# Reading a nanobody interface with a ferredoxin domain

The starting design is a 122-residue nanobody that sits against helices and loops of a (2Fe-2S) ferredoxin domain-containing protein from Actinomycetes.

Target sequence: MTPVPIRYGARPCSLVVCRGCCCGDARKNPGTDHAGQLARLREAAAASGGRLAVRTSDCLGPCAQANIVVVQPSTEGRRRGGRAAWVAFTLDDEALDDILAWTAAGGPGIAPPPATLALQMIDPPKN

Starting nanobody: EVQLQASGGGLVQAGGSLRLSCAASGSSVSDLLMAWYRQSPGKERELVAKSLLGRTAYADSVKGRFTISNDAAKNTVDLQMNSLKPEDTAVYYCNAIGISGFYSGRPAELVWGQGTQVTVSS

This is the structural model for those sequences.
């Protein structure tokens, strides 16, 4: 008899996409297809079979770091010591490629970030 | 305003080398997140290398063969490509995100340069 794997918690790896202040603002960053980026992330989440969630949030950081995406660990990722990763400057589509590849590999705590994404990881804002 | 100009493409035999340059105006290269990308016909553009504040990172397909570096005298970010393969044939593009606003509060801005053709013959 083969035991069924135990799944602890149901929360998937998730993305919190900044869409407020300067994030997603075509006037400030007209060379980026902000709506297309968000749609692409939502499409990836929809295709993930529940392994990826995407939501938006207002004003995650200052304009100098726009656009910001926070990559949150799954329940298993957090159990393994993974912590939320704040990614700045997600103005190029290839940063989204890296984010999606990271989450597909399991995300924080399960897989290391792609080296090219790691350059854009910043400390969370302090309070 | 930052403007970028890529150059250095050309024809080279497999196993050969080329050096691409991305010249920046309007900002020091030390104030930029710089990246090189490439796109082969019929394929999606892919990231090749990034540099930020003296740190570098590479796509797995080029690691160990390509080197990104700053040239402060010319205000360029260069891509040295060694041990070239036919699979490296592509149009190479540079882009930049101005990070001086990170320290001064001004918004980050993404800028693209025009591409330069690299052709590696077998």
């Amino acid at each position: 008899m083969t035991p069924v794997p135990i799944r602890y918690g149901a929360r998937p790896c998730s993305l919190v996409v900044c869409r407020g202040c300067c994030c997603g603002d075509a006037r400030k960053n007209p060379g980026t297809d902000h709506a297309g980026q968000l749609a692409r992330l939502r499409e990836a989440a929809a295709a993930s079979g529940g392994r990826l969630a995407v939501r938006t949030s207002d004003c995650l950081g200052p304009c100098a770091q726009a656009n910001i995406v926070v990559v949150q660990p799954s329940t298993e990722g957090r159990r393994r010591g993974g912590r939320a990763a704040w990614v700045a400057f997600t103005l190029d589509d290839e940063a989204l490629d890296d984010i999606l590849a990271w989450t597909a590999a399991g995300g924080p705590g399960i897989a290391p970030p792609p080296a090219t994404l790691a350059l854009q990881m910043i400390d969370p804002p302090k309070n | 305003e930052v403007q970028l100009q890529a150059s250095g493409g050309g024809l080279v035999q497999a196993g050969g080398s080329l050096r691409l340059s991305c010249a920046a105006s309007g900002s020091s290269v030390s104030d930029l997140l710089m990246a090189w990308y490439r796109q082969s016909p019929g394929k999606e553009r892919e990231l090749v290398a990034k540099s930020l504040l003296g740190r570098t990172a590479y796509a797995d397909s080029v690691k160990g063969r390509f080197t990104i570096s700053n040239d402060a005298a010319k205000n360029t970010v260069d891509l040295q490509m060694n041990s070239l393969k036919p699979e490296d044939t592509a149009v190479y593009y540079c882009n930049a995100i101005g990070i001086s606003g990170f320290y001064s509060g001004r918004p980050a801005e993404l800028v693209w340069g025009q591409g330069t053709q690299v052709t590696v013959s077998s």

Numbering runs sequentially along each chain, without an antibody scheme. All structures and binding outcomes here come from computation, and none has been tested experimentally.

The binder's framework residues Y37 and L47 rest on target E94, while CDR2 lies along target A115, T116, L119 and Q120. CDR1 touches target F89 and Q120. CDR3 covers target F89 and L91 and reaches N29 and Q65. Each variant mutates the best design so far and is compared with it.

## 1. What does S30N do in CDR1?

S30N is predicted to leave binding about the same. Neither serine nor asparagine makes steady contact with the target here, which probably explains the tolerance. Binder K50 loses its packing on target T116, and the starting design stays.

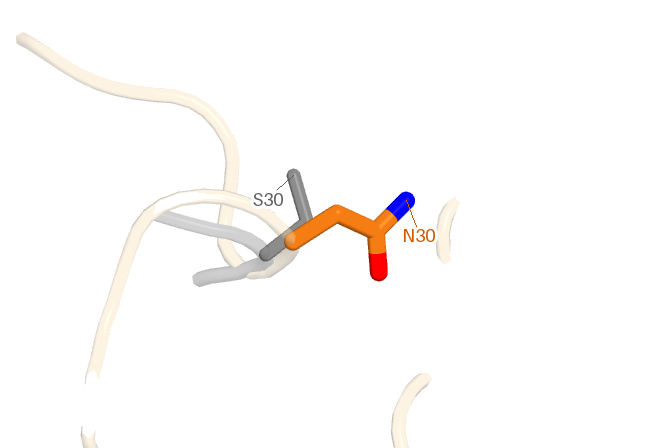
S30N, with the old side chain gray and the new one orange; target residues, blue in these close-ups, are too distant to appear. Throughout, dashed lines are the polar contacts of just the one model drawn; the text goes by what most predictions agree on, which may be fewer bonds.

## 2. How does K50R/A108V fare?

K50R/A108V is predicted to destabilize the complex severely and is dropped. In CDR2, K50 had formed a salt bridge with target D92 and a hydrogen bond with Q120. In CDR3, A108 had contacted target N29 and F89. Both replacements are bulkier and may crowd the interface, but the variant cannot be placed reliably, and neither mutation can be blamed alone.

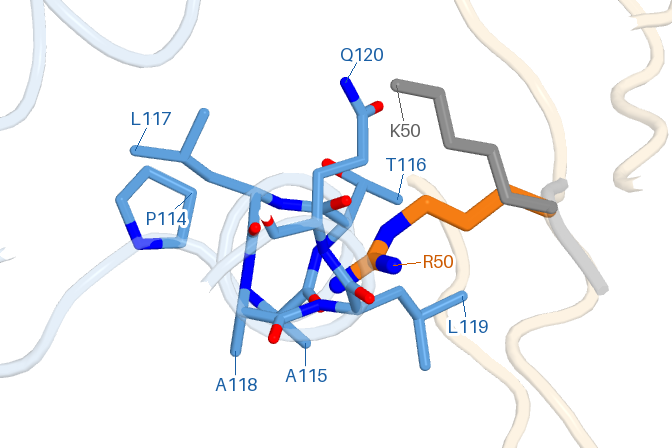
K50R, with the variant laid onto the earlier pose, near target T116, L119 and Q120.

## 3. What follows from reversing a CDR2 charge with R55E?

R55E is expected to enhance affinity and is carried forward. Arginine packed against target L119, which glutamate only grazes. Binder K50 loses its salt bridge to target D92, but the backbones of binder A108 and L110 gain hydrogen bonds to target C63 and N29, respectively. The benefit may therefore come from CDR3 settling differently.

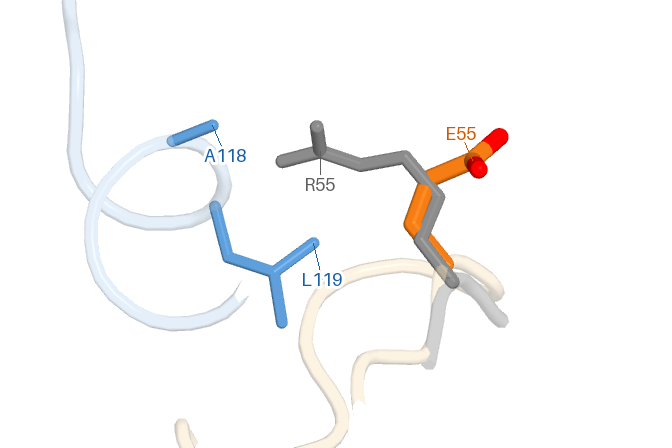
R55E beside target A118 and L119.

## 4. What happens when I99A shortens a CDR3 side chain?

The predicted effect of I99A is positive, so it joins R55E. Isoleucine leaned on target F89, whereas alanine meets target A64. Binder L52 and E55 now pack against target L119, and K50 replaces R45 as the binder's salt-bridge partner for target E94. The smaller side chain plausibly lets the surfaces fit more closely.

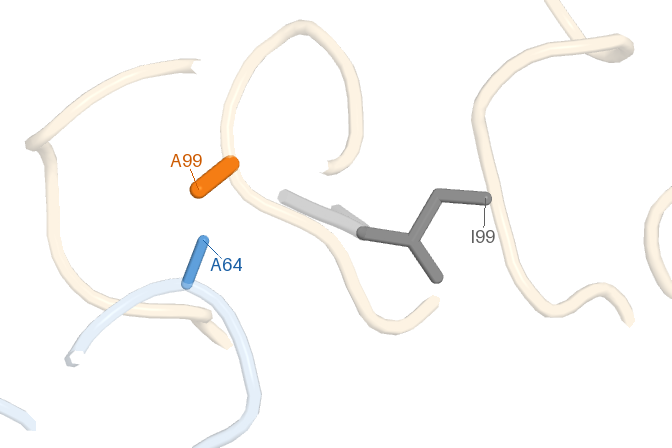
I99A near target A64, with the old binder laid onto the new pose.

## 5. How does CDR3 respond to P107G?

P107G is predicted to diminish binding sharply and is not kept. The proline packed against target C22 and K28, while glycine merely brushes K28, C63 and A64. The binder also loses K50's salt bridge and E55's packing. Removing the ring probably costs both contact and loop rigidity, with nothing in this variant to compensate.

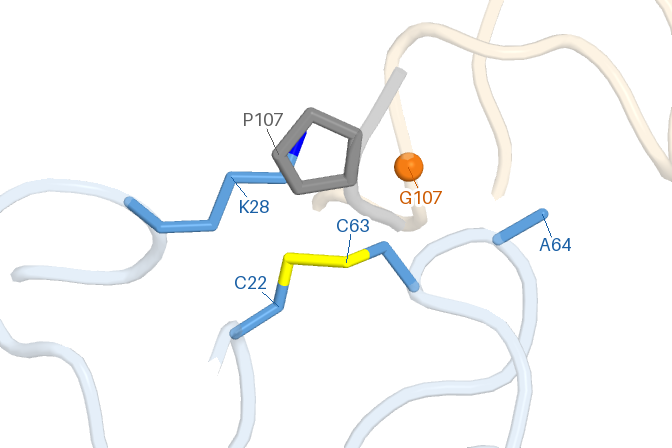
P107G near target C22, K28, C63 and A64.

## 6. What does S104Y change?

S104Y is level by the score, so the best design so far stands. This CDR3 serine only skimmed target A64, and tyrosine finds no lasting partner. Its ring apparently adds nothing to the interface.

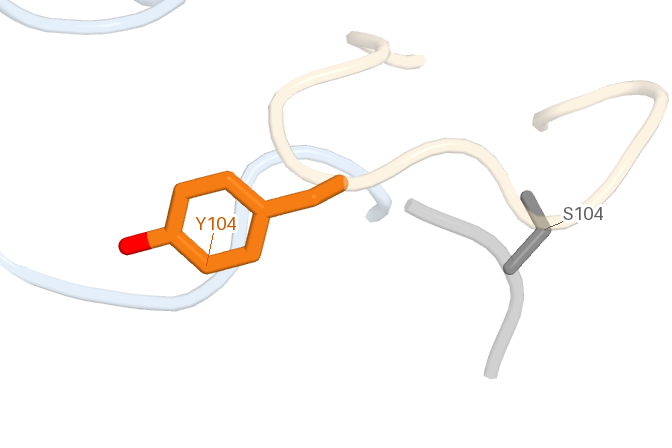
S104Y, with the old binder laid onto the new pose and no target residue close enough to draw.

## 7. What is the effect of A108N?

A108N is expected to reduce affinity and is set aside. Alanine packed on target F89, and its backbone hydrogen-bonded to N29 and C63. Asparagine trades these for bonds to the backbones of target K28 and A64. Binder E109 gains contact with target P30, but P107 leaves target C22, and L52 and E55 leave target L119. Beside the rigid proline, asparagine may fit only by shifting the binder.

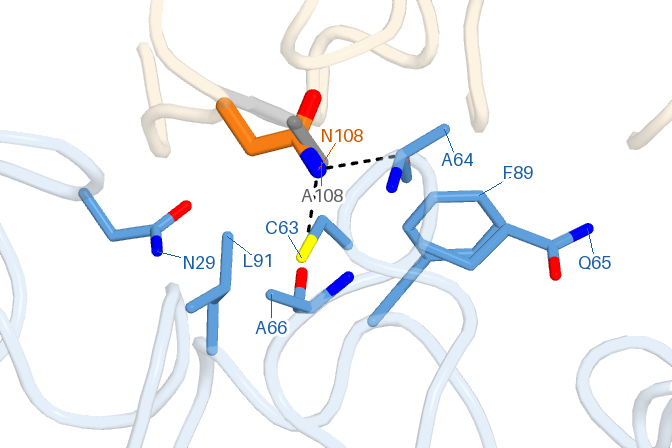
A108N among target N29, C63, A64, A66 and F89.

## 8. How does E109L compare?

E109L is inferior by the score, and the glutamate stays. It lay at the edge of contact with target K28, N29 and L91. Leucine packs against N29, but binder E55 loses its packing on target L119. A hydrocarbon may be a poor match for this polar loop, though the contacts do not settle the cause.

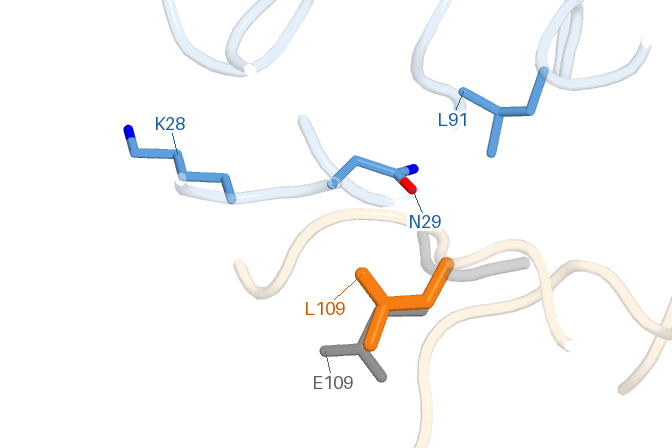
E109L near target K28, N29 and L91.

## 9. What comes of A108M?

A108M is predicted to destabilize the complex greatly and is discarded. Alanine fitted against target N29, C63 and F89, whereas the methionine variant has no dependable pose. A long, nonpolar side chain may be too much for this recess.

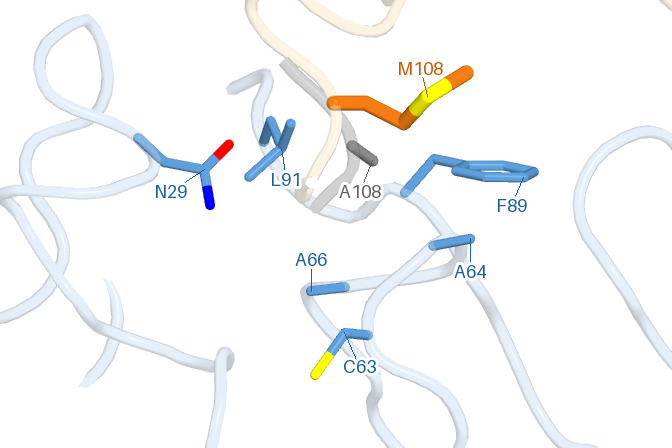
A108M near target N29, C63 and F89.

## 10. What do P107G/A108N do together?

P107G/A108N is predicted to boost binding and becomes the best design so far, although each mutation alone was unfavorable. G107 gives up proline's packing and touches the target only lightly. N108 retains alanine's contacts with target N29 and F89 and, in place of the C63 bond, hydrogen-bonds to the backbones of target A64 and A66. Binder E109 and L110 engage target P30, the latter through a bond between backbones, and Y37 gains packing on target D92.

Glycine likely gives the loop freedom to seat asparagine, whose bonds in turn repay the loss of proline.

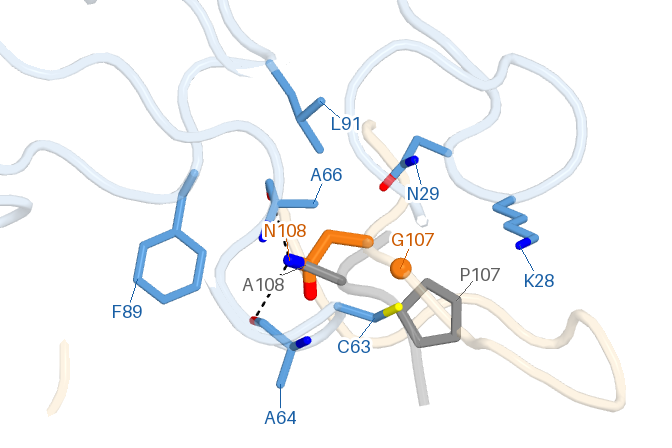
P107G/A108N among target K28, N29, A64, A66 and F89.

## 11. What difference does the isomer swap I97L make?

The predicted effect of I97L is strongly negative, so isoleucine remains. It packed on target L91, and leucine reaches F89 as well. However, binder Y37 loses its packing on target D92, N95 its hydrogen bond to D92, and L110 its backbone bond with target P30. The altered branching seems to unsettle neighboring contacts despite adding hydrophobic ones.

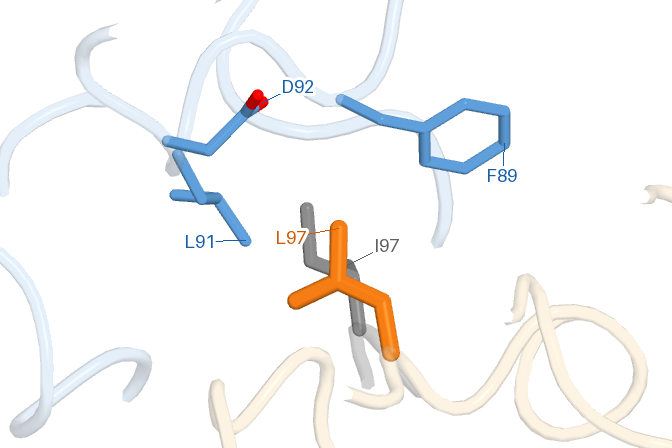
I97L beside target F89, L91 and D92.

## 12. How does F102Y/N108S perform?

F102Y/N108S is far inferior by the score and is dropped. Neither ring at CDR3 position 102 contacts the target steadily. S108 preserves the hydrogen bonds to target N29, A64 and A66 but no longer packs on F89. Binder Y37's packing on target D92 and L110's bond to target P30 also disappear. Serine may be too small, although F102Y could contribute.

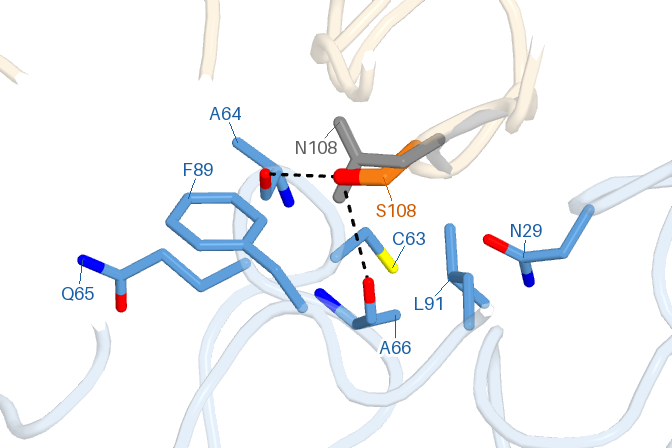
N108S near target N29, A64, A66 and F89.

## 13. What happens when S100D adds a charge to CDR3?

S100D is expected to reduce affinity markedly and is not adopted. Serine hydrogen-bonded to the backbone of target K28, while aspartate holds no steady contact. Binder R45 and K50 gain salt bridges to target E94 and D92, respectively, but Y37's packing and N95's bond to D92 are lost. Serine's hydroxyl can donate a hydrogen bond and aspartate's carboxylate cannot, which may explain the difference.

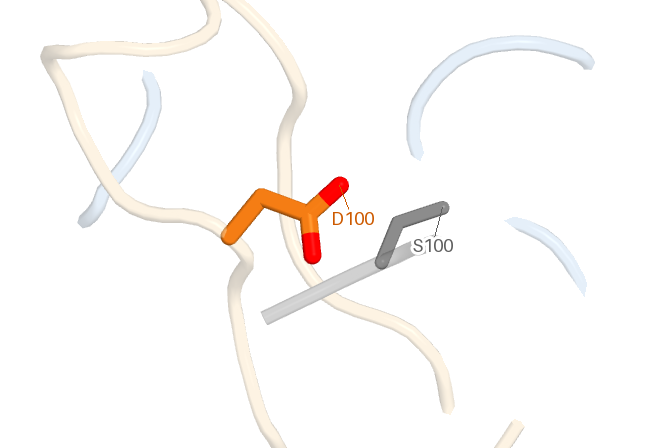
S100D, with the old binder laid onto the new pose and no target residue near enough to show.

## 14. Where does F102Y/N108A lead?

F102Y/N108A is predicted to diminish binding substantially and is rejected. Position 102 again lacks steady contact. Alanine keeps target N29 and F89 and regains the C63 backbone bond, but cannot bond to A64 and A66. Binder Y37, L52 and N95 also lose contacts. F102Y is not isolated, but G107 with A108 also fared poorly in variant 5, which points toward the missing asparagine.

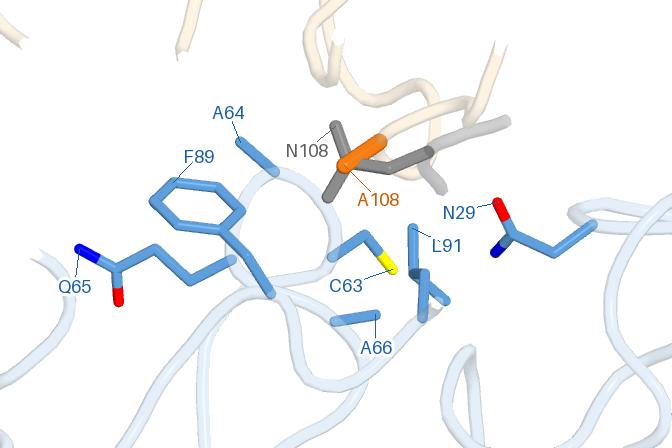
N108A near target N29, C63, A64, A66 and F89.

## 15. What is the result of G107P/N108G?

G107P/N108G is predicted to destabilize the complex considerably, so the best design so far is unchanged. Where glycine made only light contact, proline packs on target A64 and bonds through its backbone to K28. G108 keeps the bond to target N29 but loses A64, A66 and F89, and binder N95 releases target D92. The proline's contacts apparently cannot replace asparagine's, though the mutations' shares are unresolved.

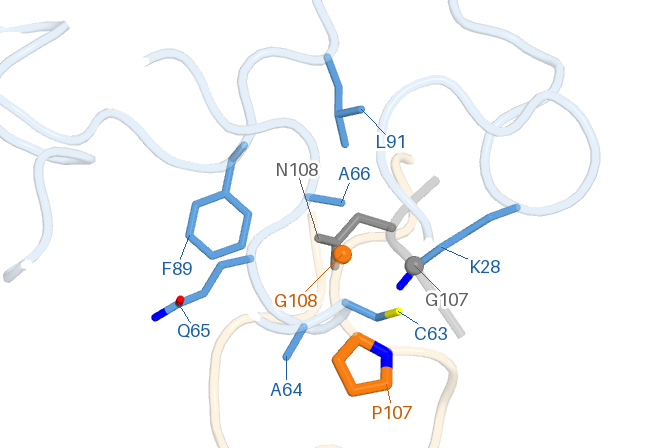
G107P/N108G near target K28, A64, A66 and F89.

## The final design

The best design overall is variant 10, carrying R55E/I99A/P107G/A108N. It is far superior to the start by the score, and its interface is modelled with confidence.

Final nanobody: EVQLQASGGGLVQAGGSLRLSCAASGSSVSDLLMAWYRQSPGKERELVAKSLLGETAYADSVKGRFTISNDAAKNTVDLQMNSLKPEDTAVYYCNAIGASGFYSGRGNELVWGQGTQVTVSS

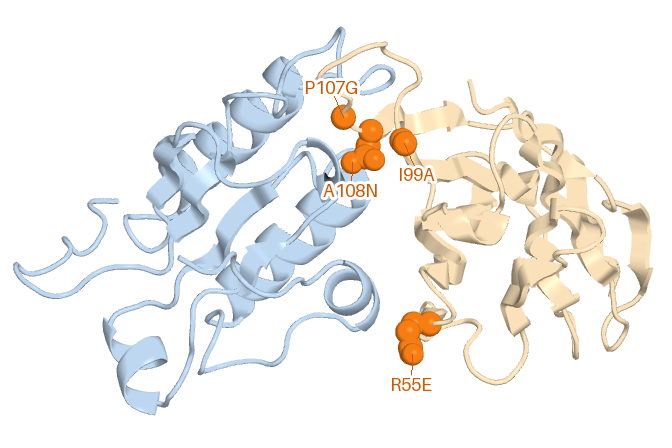
The final complex, with the target pale blue, the binder pale orange and side chains that differ from the start as orange spheres.

## What this target wants from a binder

The predictions favor a CDR3 that hydrogen-bonds to the target's exposed backbone. Binder S100 offers a small hydroxyl to target K28, and L110 pairs with target P30. Binder N108, provided flexible G107 precedes it, bonds to target A64 and A66 while packing on F89.

Around these bonds, the models favor a close hydrophobic fit: binder I97 and L110 on target L91, L52 on F89, and a small residue at binder position 99. Polar binder residues Y37 and N95 hold target D92, and K50 bonds to Q120. Binder L47 and A57 cover target T116, with glutamate preferred over arginine at nearby binder position 55.

The predictions argue against methionine at binder position 108, leucine at 97 or 109, aspartate at 100, and separating G107 from N108. The mutations tried at 30 and 104 make little difference, and extra salt bridges or packing do not by themselves ensure stronger predicted binding.